# A nanobody against a bacterial hotdog fold thioesterase

The surface this nanobody covers is made mostly of β-strands and their adjoining loops, where acidic and basic side chains surround an exposed leucine. It belongs to a bacterial hotdog fold thioesterase.

Target sequence: MSQTNIDLLWKTIRDPHAKNMVDHLGISIDYIGTDAIRGSMPVDERTKQPYGLLHGGASVAFAETLASFGSIVHLDAATEMGVGLEINANHLRSATSGRVLGEAKPIHVGRKTQVWVIEIKNEEGKLVCTSRCTIAVVPRR

Starting nanobody: QVQLQESGGGLVQAGGSLRLSCAASGSIISGNAAGWYRQAPGKQREFVAISNDEYIAYAGSVKGRFTISRDNAKNTVYLQMNSLEPEDTAVYYCNVIIKGRRYWGQGTQVTVSA

The two are predicted to dock like this:
Amino acid sequence: MSQTNIDLLWKTIRDPHAKNMVDHLGISIDYIGTDAIRGSMPVDERTKQPYGLLHGGASVAFAETLASFGSIVHLDAATEMGVGLEINANHLRSATSGRVLGEAKPIHVGRKTQVWVIEIKNEEGKLVCTSRCTIAVVPRR
Amino acid sequence: QVQLQESGGGLVQAGGSLRLSCAASGSIISGNAAGWYRQAPGKQREFVAISNDEYIAYAGSVKGRFTISRDNAKNTVYLQMNSLEPEDTAVYYCNVIIKGRRYWGQGTQVTVSA
């Protein structure tokens, strides 16, 4: 079940024809497991706010992406889907270039809800954003 | 001044291996993040790998095939590239981050033939 969901998620992520926010923001996924999901996002014209810093909203979109993808590993993908219910974030350090690197870990996996914590760091390993995301598990439709 | 010189690029068949080296001026690798980006023709420069003394990260497309390492005494950063694919063809750039500022080398060409 979990490995099948992981394989399916990789196929979705690697679709070269996909046109969506994950693609538009340049978000790349580099690890998917039951313990965590990891990825990166560029700090460039796609993700910067008007004053040249990484937009806090882009960090939140990245965090929610990681939690949402990670949630698929822990549900019945044939009958269920995960939808974002709530996300919060604290932006602790600016970023002006390169990429930010994210890791999401589940702290609660229930039948109807999952709670994920996300840390986003710069390429020097310094914390840029810390976030928590609640995923609602609902019937697929 | 910060100077970075890449070497070890070249032509290799798919499935092959190459090891890139980046020699840095002075003792600037120890204590700083250093790593690799690449740029294929017609594409933007993309992240490959970064390390410092406590932290290593890889792009998803190279994880498991590429290994970054460093030799602080020799002031050098390495990229071991295994299981190379034609999609790995690019100019590979060394970089180091010193107090939040990124410095680049001139790049070394890697070409992977089918």
């Amino acid at each position: 079940m979990s490995q099948t969901n992981i394989d399916l998620l990789w196929k979705t992520i690697r679709d070269p024809h996909a046109k969506n926010m994950v693609d538009h923001l340049g978000i790349s996924i580099d690890y998917i497991g039951t313990d965590a999901i990891r990825g990166s996002m560029p700090v460039d014209e796609r993700t910067k706010q008007p004053y040249g810093l990484l937009h806090g909203g882009a960090s939140v979109a990245f965090a929610e992406t990681l939690a949402s993808f990670g949630s698929i590993v822990h549900l019945d993908a044939a009958t269920e889907m995960g939808v974002g219910l709530e996300i919060n974030a604290n932006h602790l350090r600016s970023a002006t270039s390169g990429r930010v690197l994210g890791e999401a870990k589940p702290i609660h996996v229930g039948r109807k809800t999952q709670v994920w914590v996300i840390e986003i760091k710069n390429e020097e390993g310094k914390l840029v954003c810390t976030s928590r995301c609640t995923i609602a598990v609902v019937p697929r439709r | 001044q910060v100077q970075l010189q890449e070497s070890g690029g070249g032509l290799v068949q798919a499935g092959g291996s190459l090891r890139l080296s980046c020699a840095a001026s002075g003792s600037i690798i120890s204590g700083n993040a250093a790593g690799w980006y690449r740029q294929a023709p017609g594409k933007q420069r993309e992240f490959v790998a970064i390390s410092n003394d406590e932290y290593i990260a890889y792009a998803g497309s190279v994880k498991g095939r590429f290994t970054i390492s460093r030799d602080n005494a020799k002031n050098t950063v390495y990229l071991q590239m295994n299981s190379l694919e034609p999609e790995d063809t690019a100019v590979y750039y060394c970089n180091v981050i010193i107090k939040g500022r990124r410095y680049w080398g001139q790049g070394t060409q890697v070409t992977v033939s089918a």

All structures and binding outcomes here are computational predictions, and none has been measured. Residues are numbered sequentially along each chain, with no antibody numbering scheme. Each variant carries one mutation in the binder and is compared with the current lead, the best design up to that point.

## CDR3 and the far end of CDR2

What happens when Ile97→Ser puts a small polar side chain in CDR3?

The mutation is predicted to be strongly deleterious. Ile97 rests against the target's Glu123 and Glu124, whereas the serine variant cannot be placed reliably on the target. Glutamate has a hydrocarbon stem beneath its charge, and serine probably offers too little nonpolar surface to cover it.

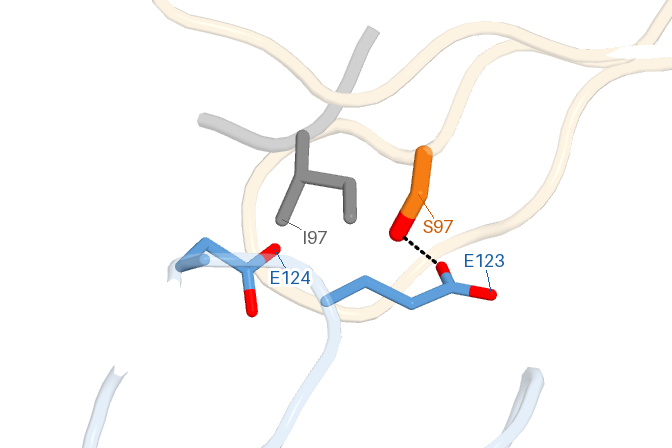
Ile97→Ser beside target Glu123 and Glu124, with the old side chain in gray, the new one in orange and target residues in blue. The close-ups each come from a single predicted structure, whose polar contacts are dashed; only those that persist from model to model count as bonds in the text.

Does removing a hydroxyl from CDR2, through Tyr58→Phe, matter?

The predicted effect is neutral, so tyrosine stays. Tyr58 only grazes target Asp30. In the variant, the backbone of Phe58 hydrogen-bonds to target Ser28, and the binder's Lys63 bonds to the backbone of target Ile29. These contacts bring no net gain, and the hydroxyl appears dispensable.

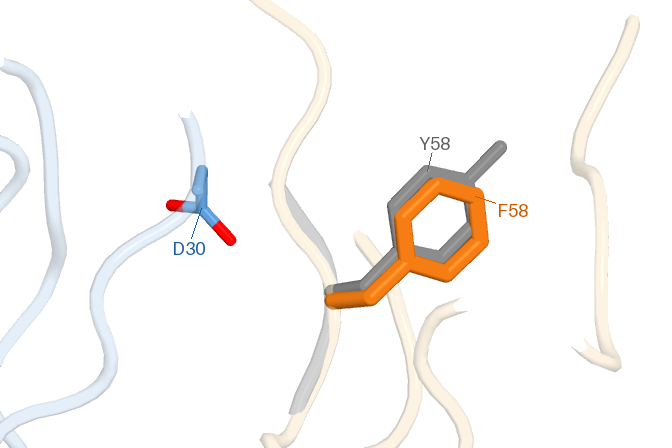
Tyr58→Phe near target Asp30, with the earlier binder superimposed on the new pose.

How does the larger ring of Tyr58→Trp fare?

This too is predicted to be neutral and is not kept. Tryptophan brushes target Asp30 as tyrosine does, while binder Lys63 comes near the like-charged Arg14 of the target at no evident cost. With all three aromatic residues performing alike, the ring probably contributes little to the interface.

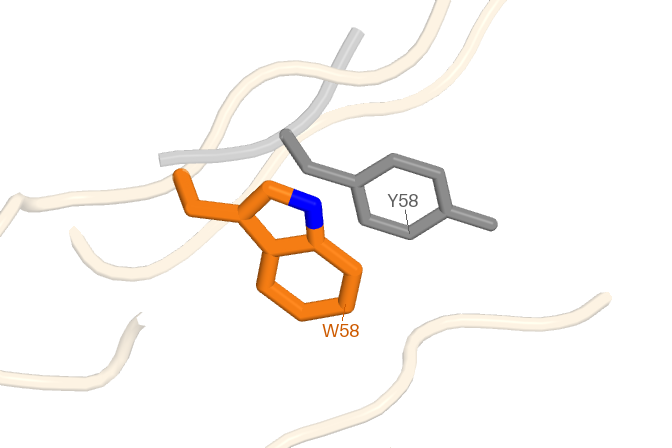
Tyr58→Trp, with no target residue near enough to be drawn.

## CDR3 and the acidic loop

What follows from reversing a charge in CDR3 with Arg102→Glu?

A strongly deleterious effect is predicted. Arg102 forms a salt bridge with target Glu123, and with glutamate in its place no dependable binding pose emerges. The likely cause is that an attraction becomes a repulsion between carboxylates.

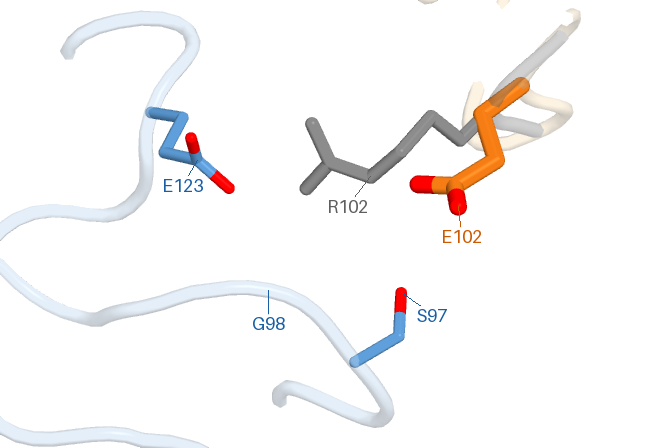
Arg102→Glu overlaid on the earlier pose, with target Ser97, Gly98 and Glu123.

What does trimming a single carbon, as in Ile97→Val, do?

It is predicted to be neutral, and the current lead keeps isoleucine. Valine gives up the contact with target Glu123 but still lies against Glu124. Set beside the serine result, this suggests that a branched, nonpolar side chain matters more than its exact length.

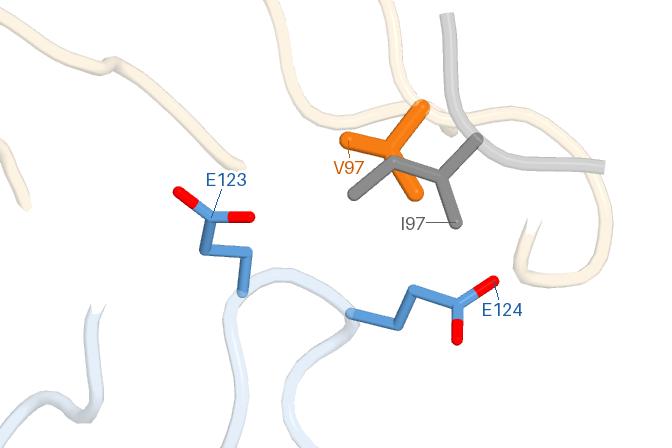
Ile97→Val next to target Glu123 and Glu124.

How does the binder respond to the hydrophobic mutation Arg102→Leu?

Leucine is predicted to be strongly deleterious. It can mimic part of arginine's hydrocarbon stem but cannot form the salt bridge to target Glu123, and the variant's placement becomes uncertain. Nonpolar bulk alone seems insufficient here.

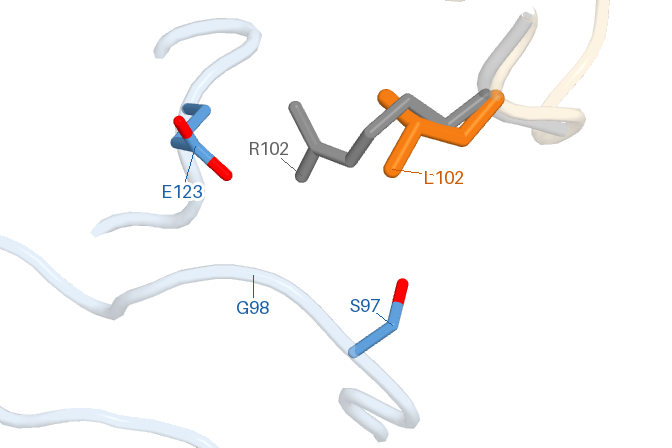
Arg102→Leu superimposed on the earlier pose, near target Ser97, Gly98 and Glu123.

And Arg102→Lys, which keeps the positive charge?

The prediction is again strongly deleterious. Lysine could in principle pair with target Glu123, yet no reliable complex is obtained. Arginine reaches farther, and its flat guanidinium group can engage both oxygens of a carboxylate, so the position may depend on that geometry as well as on charge.

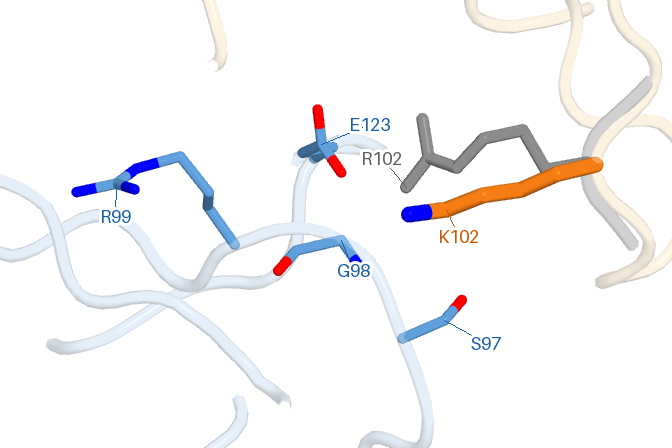
Arg102→Lys set on the earlier pose, with target Ser97, Gly98, Arg99 and Glu123.

## Around the target's Glu124

What comes of exchanging an amide for a hydrocarbon in CDR2, with Asn52→Leu?

The exchange is predicted to be deleterious. Asn52 makes only glancing contact with target Glu124, but the leucine variant has no well-defined pose. So light a contact does not explain the loss, though a small polar residue may suit these acidic surroundings better.

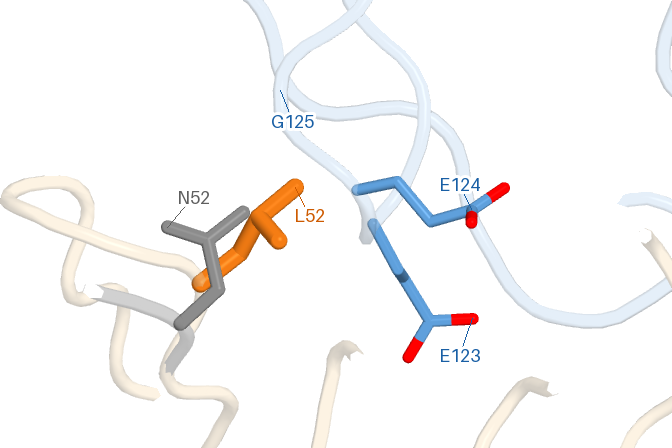
Asn52→Leu overlaid on the earlier pose, beside target Glu123, Glu124 and Gly125.

What if Gly100→Leu adds a side chain within CDR3?

This is predicted to be strongly deleterious. Gly100 just reaches target Glu124, and the variant cannot be positioned with confidence. Glycine permits tight turns that other residues adopt poorly, so leucine may distort the loop or crowd the target.

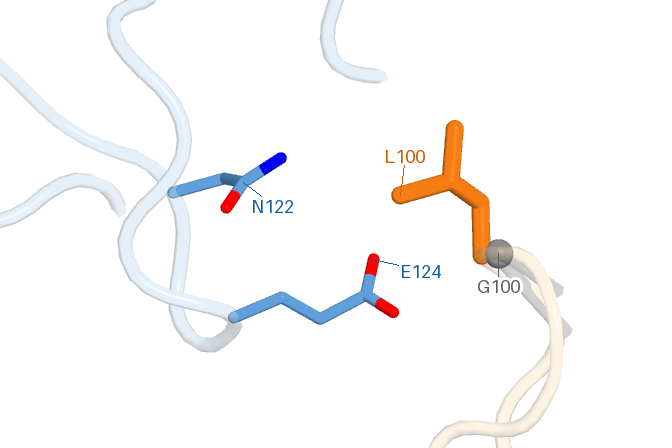
Gly100→Leu placed on the earlier pose, with target Asn122 and Glu124.

How does a charged residue at the same position, Gly100→Arg, compare with the current lead?

Arginine is predicted to be deleterious, though less severely than leucine. Glycine's light touch on target Glu124 again gives way to an uncertain pose. A positive charge near the acidic loop might offset part of the cost of losing glycine, but there is no trustworthy contact to confirm it.

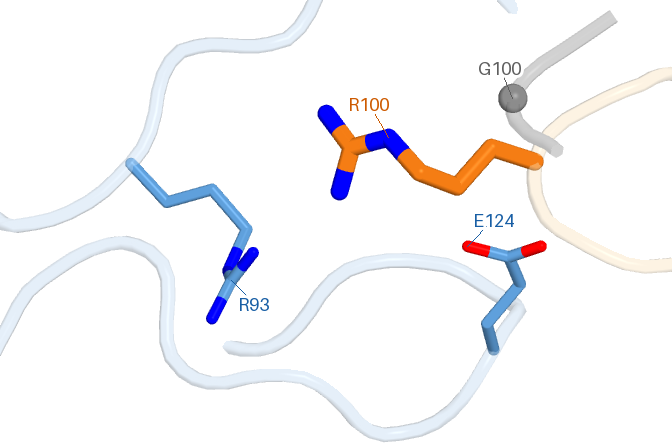
Gly100→Arg with target Arg93 and Glu124.

What is the effect of introducing a ring through Ile97→His?

Histidine is predicted to be strongly deleterious. Isoleucine's fit against target Glu123 and Glu124 is replaced by no dependable arrangement. Histidine is flat and polar, and its result agrees with those for serine and valine in suggesting a need for a compact aliphatic side chain.

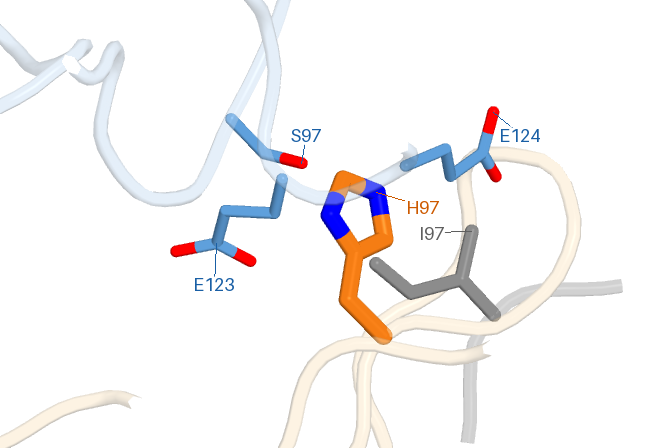
Ile97→His among target Ser97, Glu123 and Glu124.

## CDR2 and the strands around the target's Leu101

How does Tyr55→Pro in CDR2 affect the design?

Its predicted effect is strongly deleterious, and the starting sequence remains the current lead. Tyr55 lies against target Leu101, while the proline variant finds no convincing pose. Proline removes the aromatic ring, but it also restricts the backbone and lacks an amide hydrogen, so the harm may come from a change in loop shape.

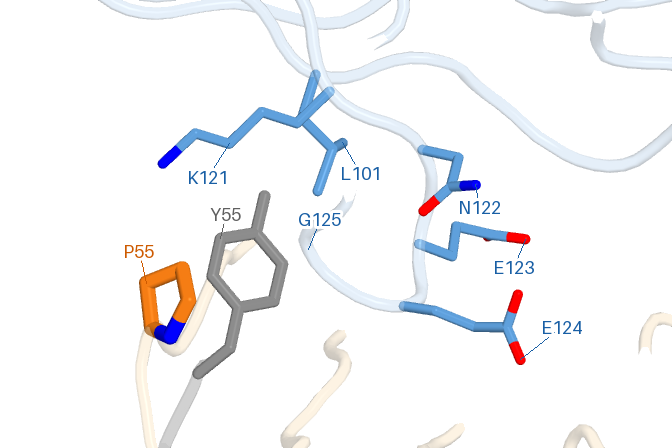
Tyr55→Pro with target Leu101 and the stretch from Lys121 to Gly125.

Does moving a methyl branch in CDR2, through Ile50→Leu, make a difference?

The mutation is predicted to be beneficial, and this variant becomes the current lead. Leucine contacts the same target residues as isoleucine, Leu101 and Glu123, and the gains appear elsewhere. Binder Tyr55 now hydrogen-bonds to the backbone of target Gly39. The binder's framework residue Lys63 bonds to the backbone of target Ile29 and forms a salt bridge with target Asp30. The different branching plausibly lets the nanobody settle more favorably against the strands.

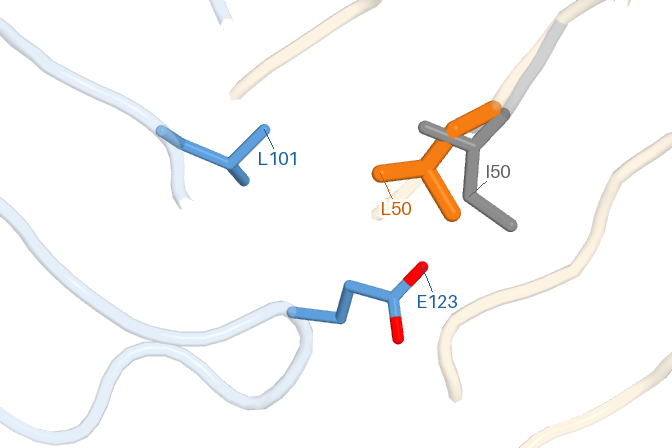
Ile50→Leu beside target Leu101 and Glu123, with the earlier binder superimposed on the new pose.

With Leu50 in place, what does the added bulk of Ala57→Ile do in CDR2?

It is predicted to be deleterious, so alanine stays. Ala57 skims target Asp30, Ser40 and Leu101, and isoleucine presses more fully against Asp30 and Leu101. However, the binder loses the hydrogen bond from Tyr55 to the backbone of target Gly39, and the one between its Tyr58 backbone and target Asp30. The larger side chain may act as a wedge, gaining local contact while disturbing its neighbors.

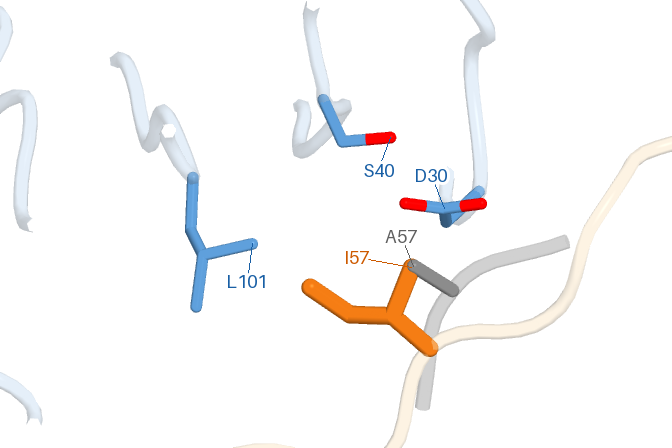
Ala57→Ile facing target Asp30, Ser40 and Leu101.

What results when Tyr55→Gln replaces the aromatic ring with a flexible amide?

Glutamine is predicted to be beneficial and joins Leu50 in the current lead. Before the mutation, Tyr55 lies against target Arg38 and Leu101 and hydrogen-bonds to the backbones of target Gly39 and Gly102. Gln55 keeps the packing without those bonds, so the contacts do not account for the gain. The ring is evidently unnecessary in this design, which supports the idea that proline's difficulty lies in the backbone.

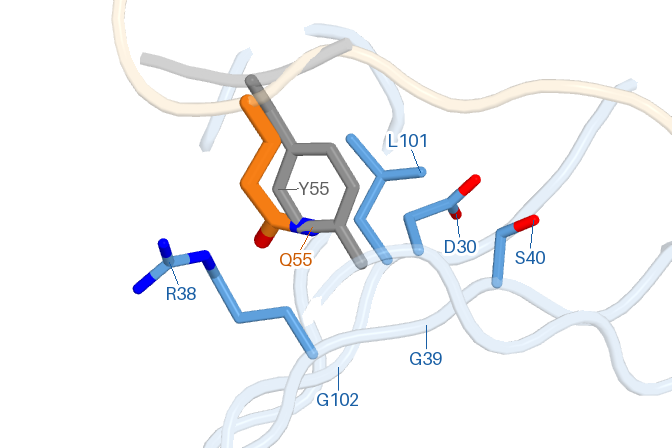
Tyr55→Gln with target Asp30, Arg38, Gly39, Ser40, Leu101 and Gly102.

## CDR1 and CDR3 at the target's Glu123

How does the current lead take Ala33→Ile in CDR1?

The mutation is predicted to be strongly deleterious and is dropped. Ala33 sits against target Glu123, and the isoleucine variant cannot be placed with any certainty. The binder's Leu50, Ile97 and Arg102 gather around that same glutamate, probably leaving little room for more than a methyl group.

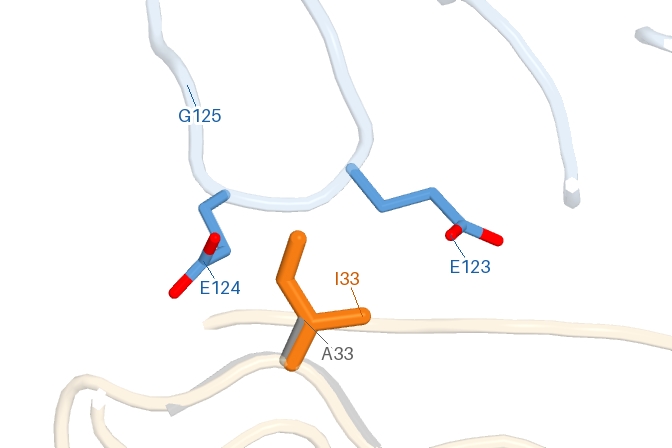
Ala33→Ile overlaid on the earlier pose, near target Glu123, Glu124 and Gly125.

What happens with a short, hydroxyl-bearing side chain in CDR3, from Arg102→Ser?

A strongly deleterious outcome is predicted. Arginine's salt bridge to target Glu123 is gone, and no reliable pose remains. Serine can donate a hydrogen bond, but it is uncharged and probably too short to reach.

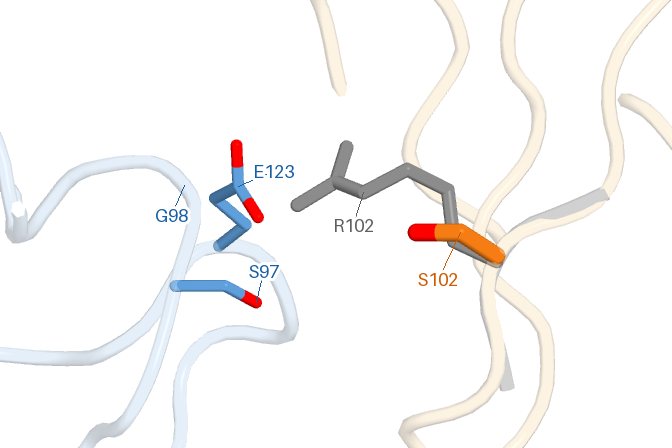
Arg102→Ser set on the earlier pose, with target Ser97, Gly98 and Glu123.

And with an amide there, from Arg102→Asn?

Asparagine is likewise predicted to be strongly deleterious, so arginine stays. The amide cannot reproduce the ion pair with target Glu123, and the binding arrangement is again unresolved. Acidic, nonpolar, polar and even basic replacements all fare poorly, which points to arginine's combination of reach, charge and shape.

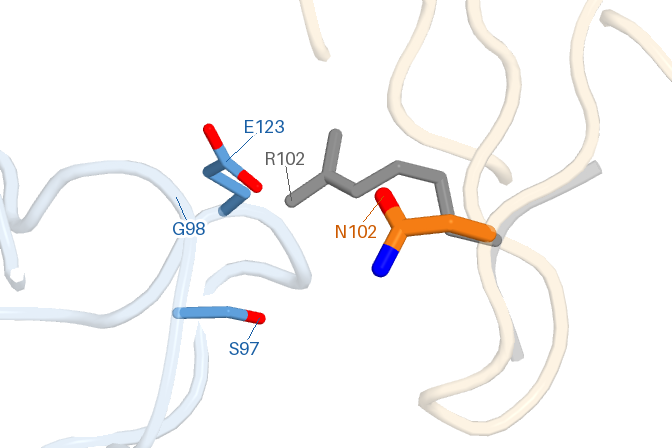
Arg102→Asn near target Ser97, Gly98 and Glu123.

## The whole interface

The best design carries Ile50→Leu and Tyr55→Gln. It is predicted to be far better than the starting nanobody, and its interface is modelled with moderate confidence.

Final nanobody: QVQLQESGGGLVQAGGSLRLSCAASGSIISGNAAGWYRQAPGKQREFVALSNDEQIAYAGSVKGRFTISRDNAKNTVYLQMNSLEPEDTAVYYCNVIIKGRRYWGQGTQVTVSA

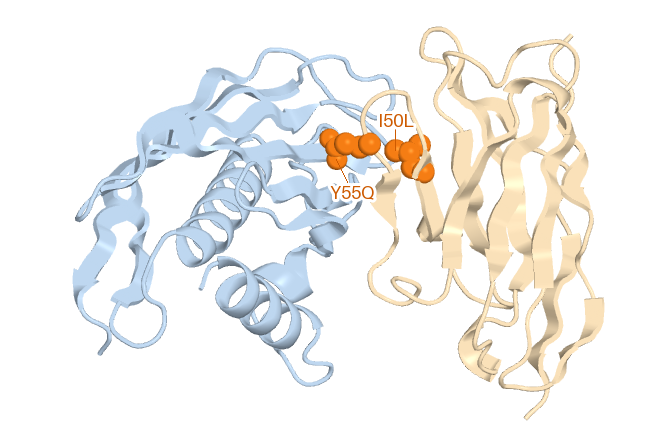
The final complex, with the target in pale blue, the binder in pale orange and the mutated side chains Leu50 and Gln55 as orange spheres.

The predictions favor a binder that fits closely around the target's Glu123 and Glu124. That means arginine at binder position 102 for the salt bridge, isoleucine or valine at 97, and a small residue such as alanine at 33. They also favor keeping the binder's Gly100 and Asn52. In the final model, the Gly100 backbone hydrogen-bonds to target Glu124, and Asn52 bonds to the backbone of target Glu123.

Over the target's Leu101, the preferred binder residues are leucine at 50, glutamine at 55 and alanine at 57. Position 58 bonds through its backbone to target Ser28 and Asp30 and accepts any of the aromatic residues tried. Binder Phe47 rests on target Arg99, while binder Glu54 and Lys63 form salt bridges with target Lys121 and Asp30 respectively, although no variant tests these positions.

The predictions weigh against replacing the binder's Arg102, even with lysine, and against polar residues at 97, leucine at 52, proline at 55 and added bulk at 33, 57 or 100.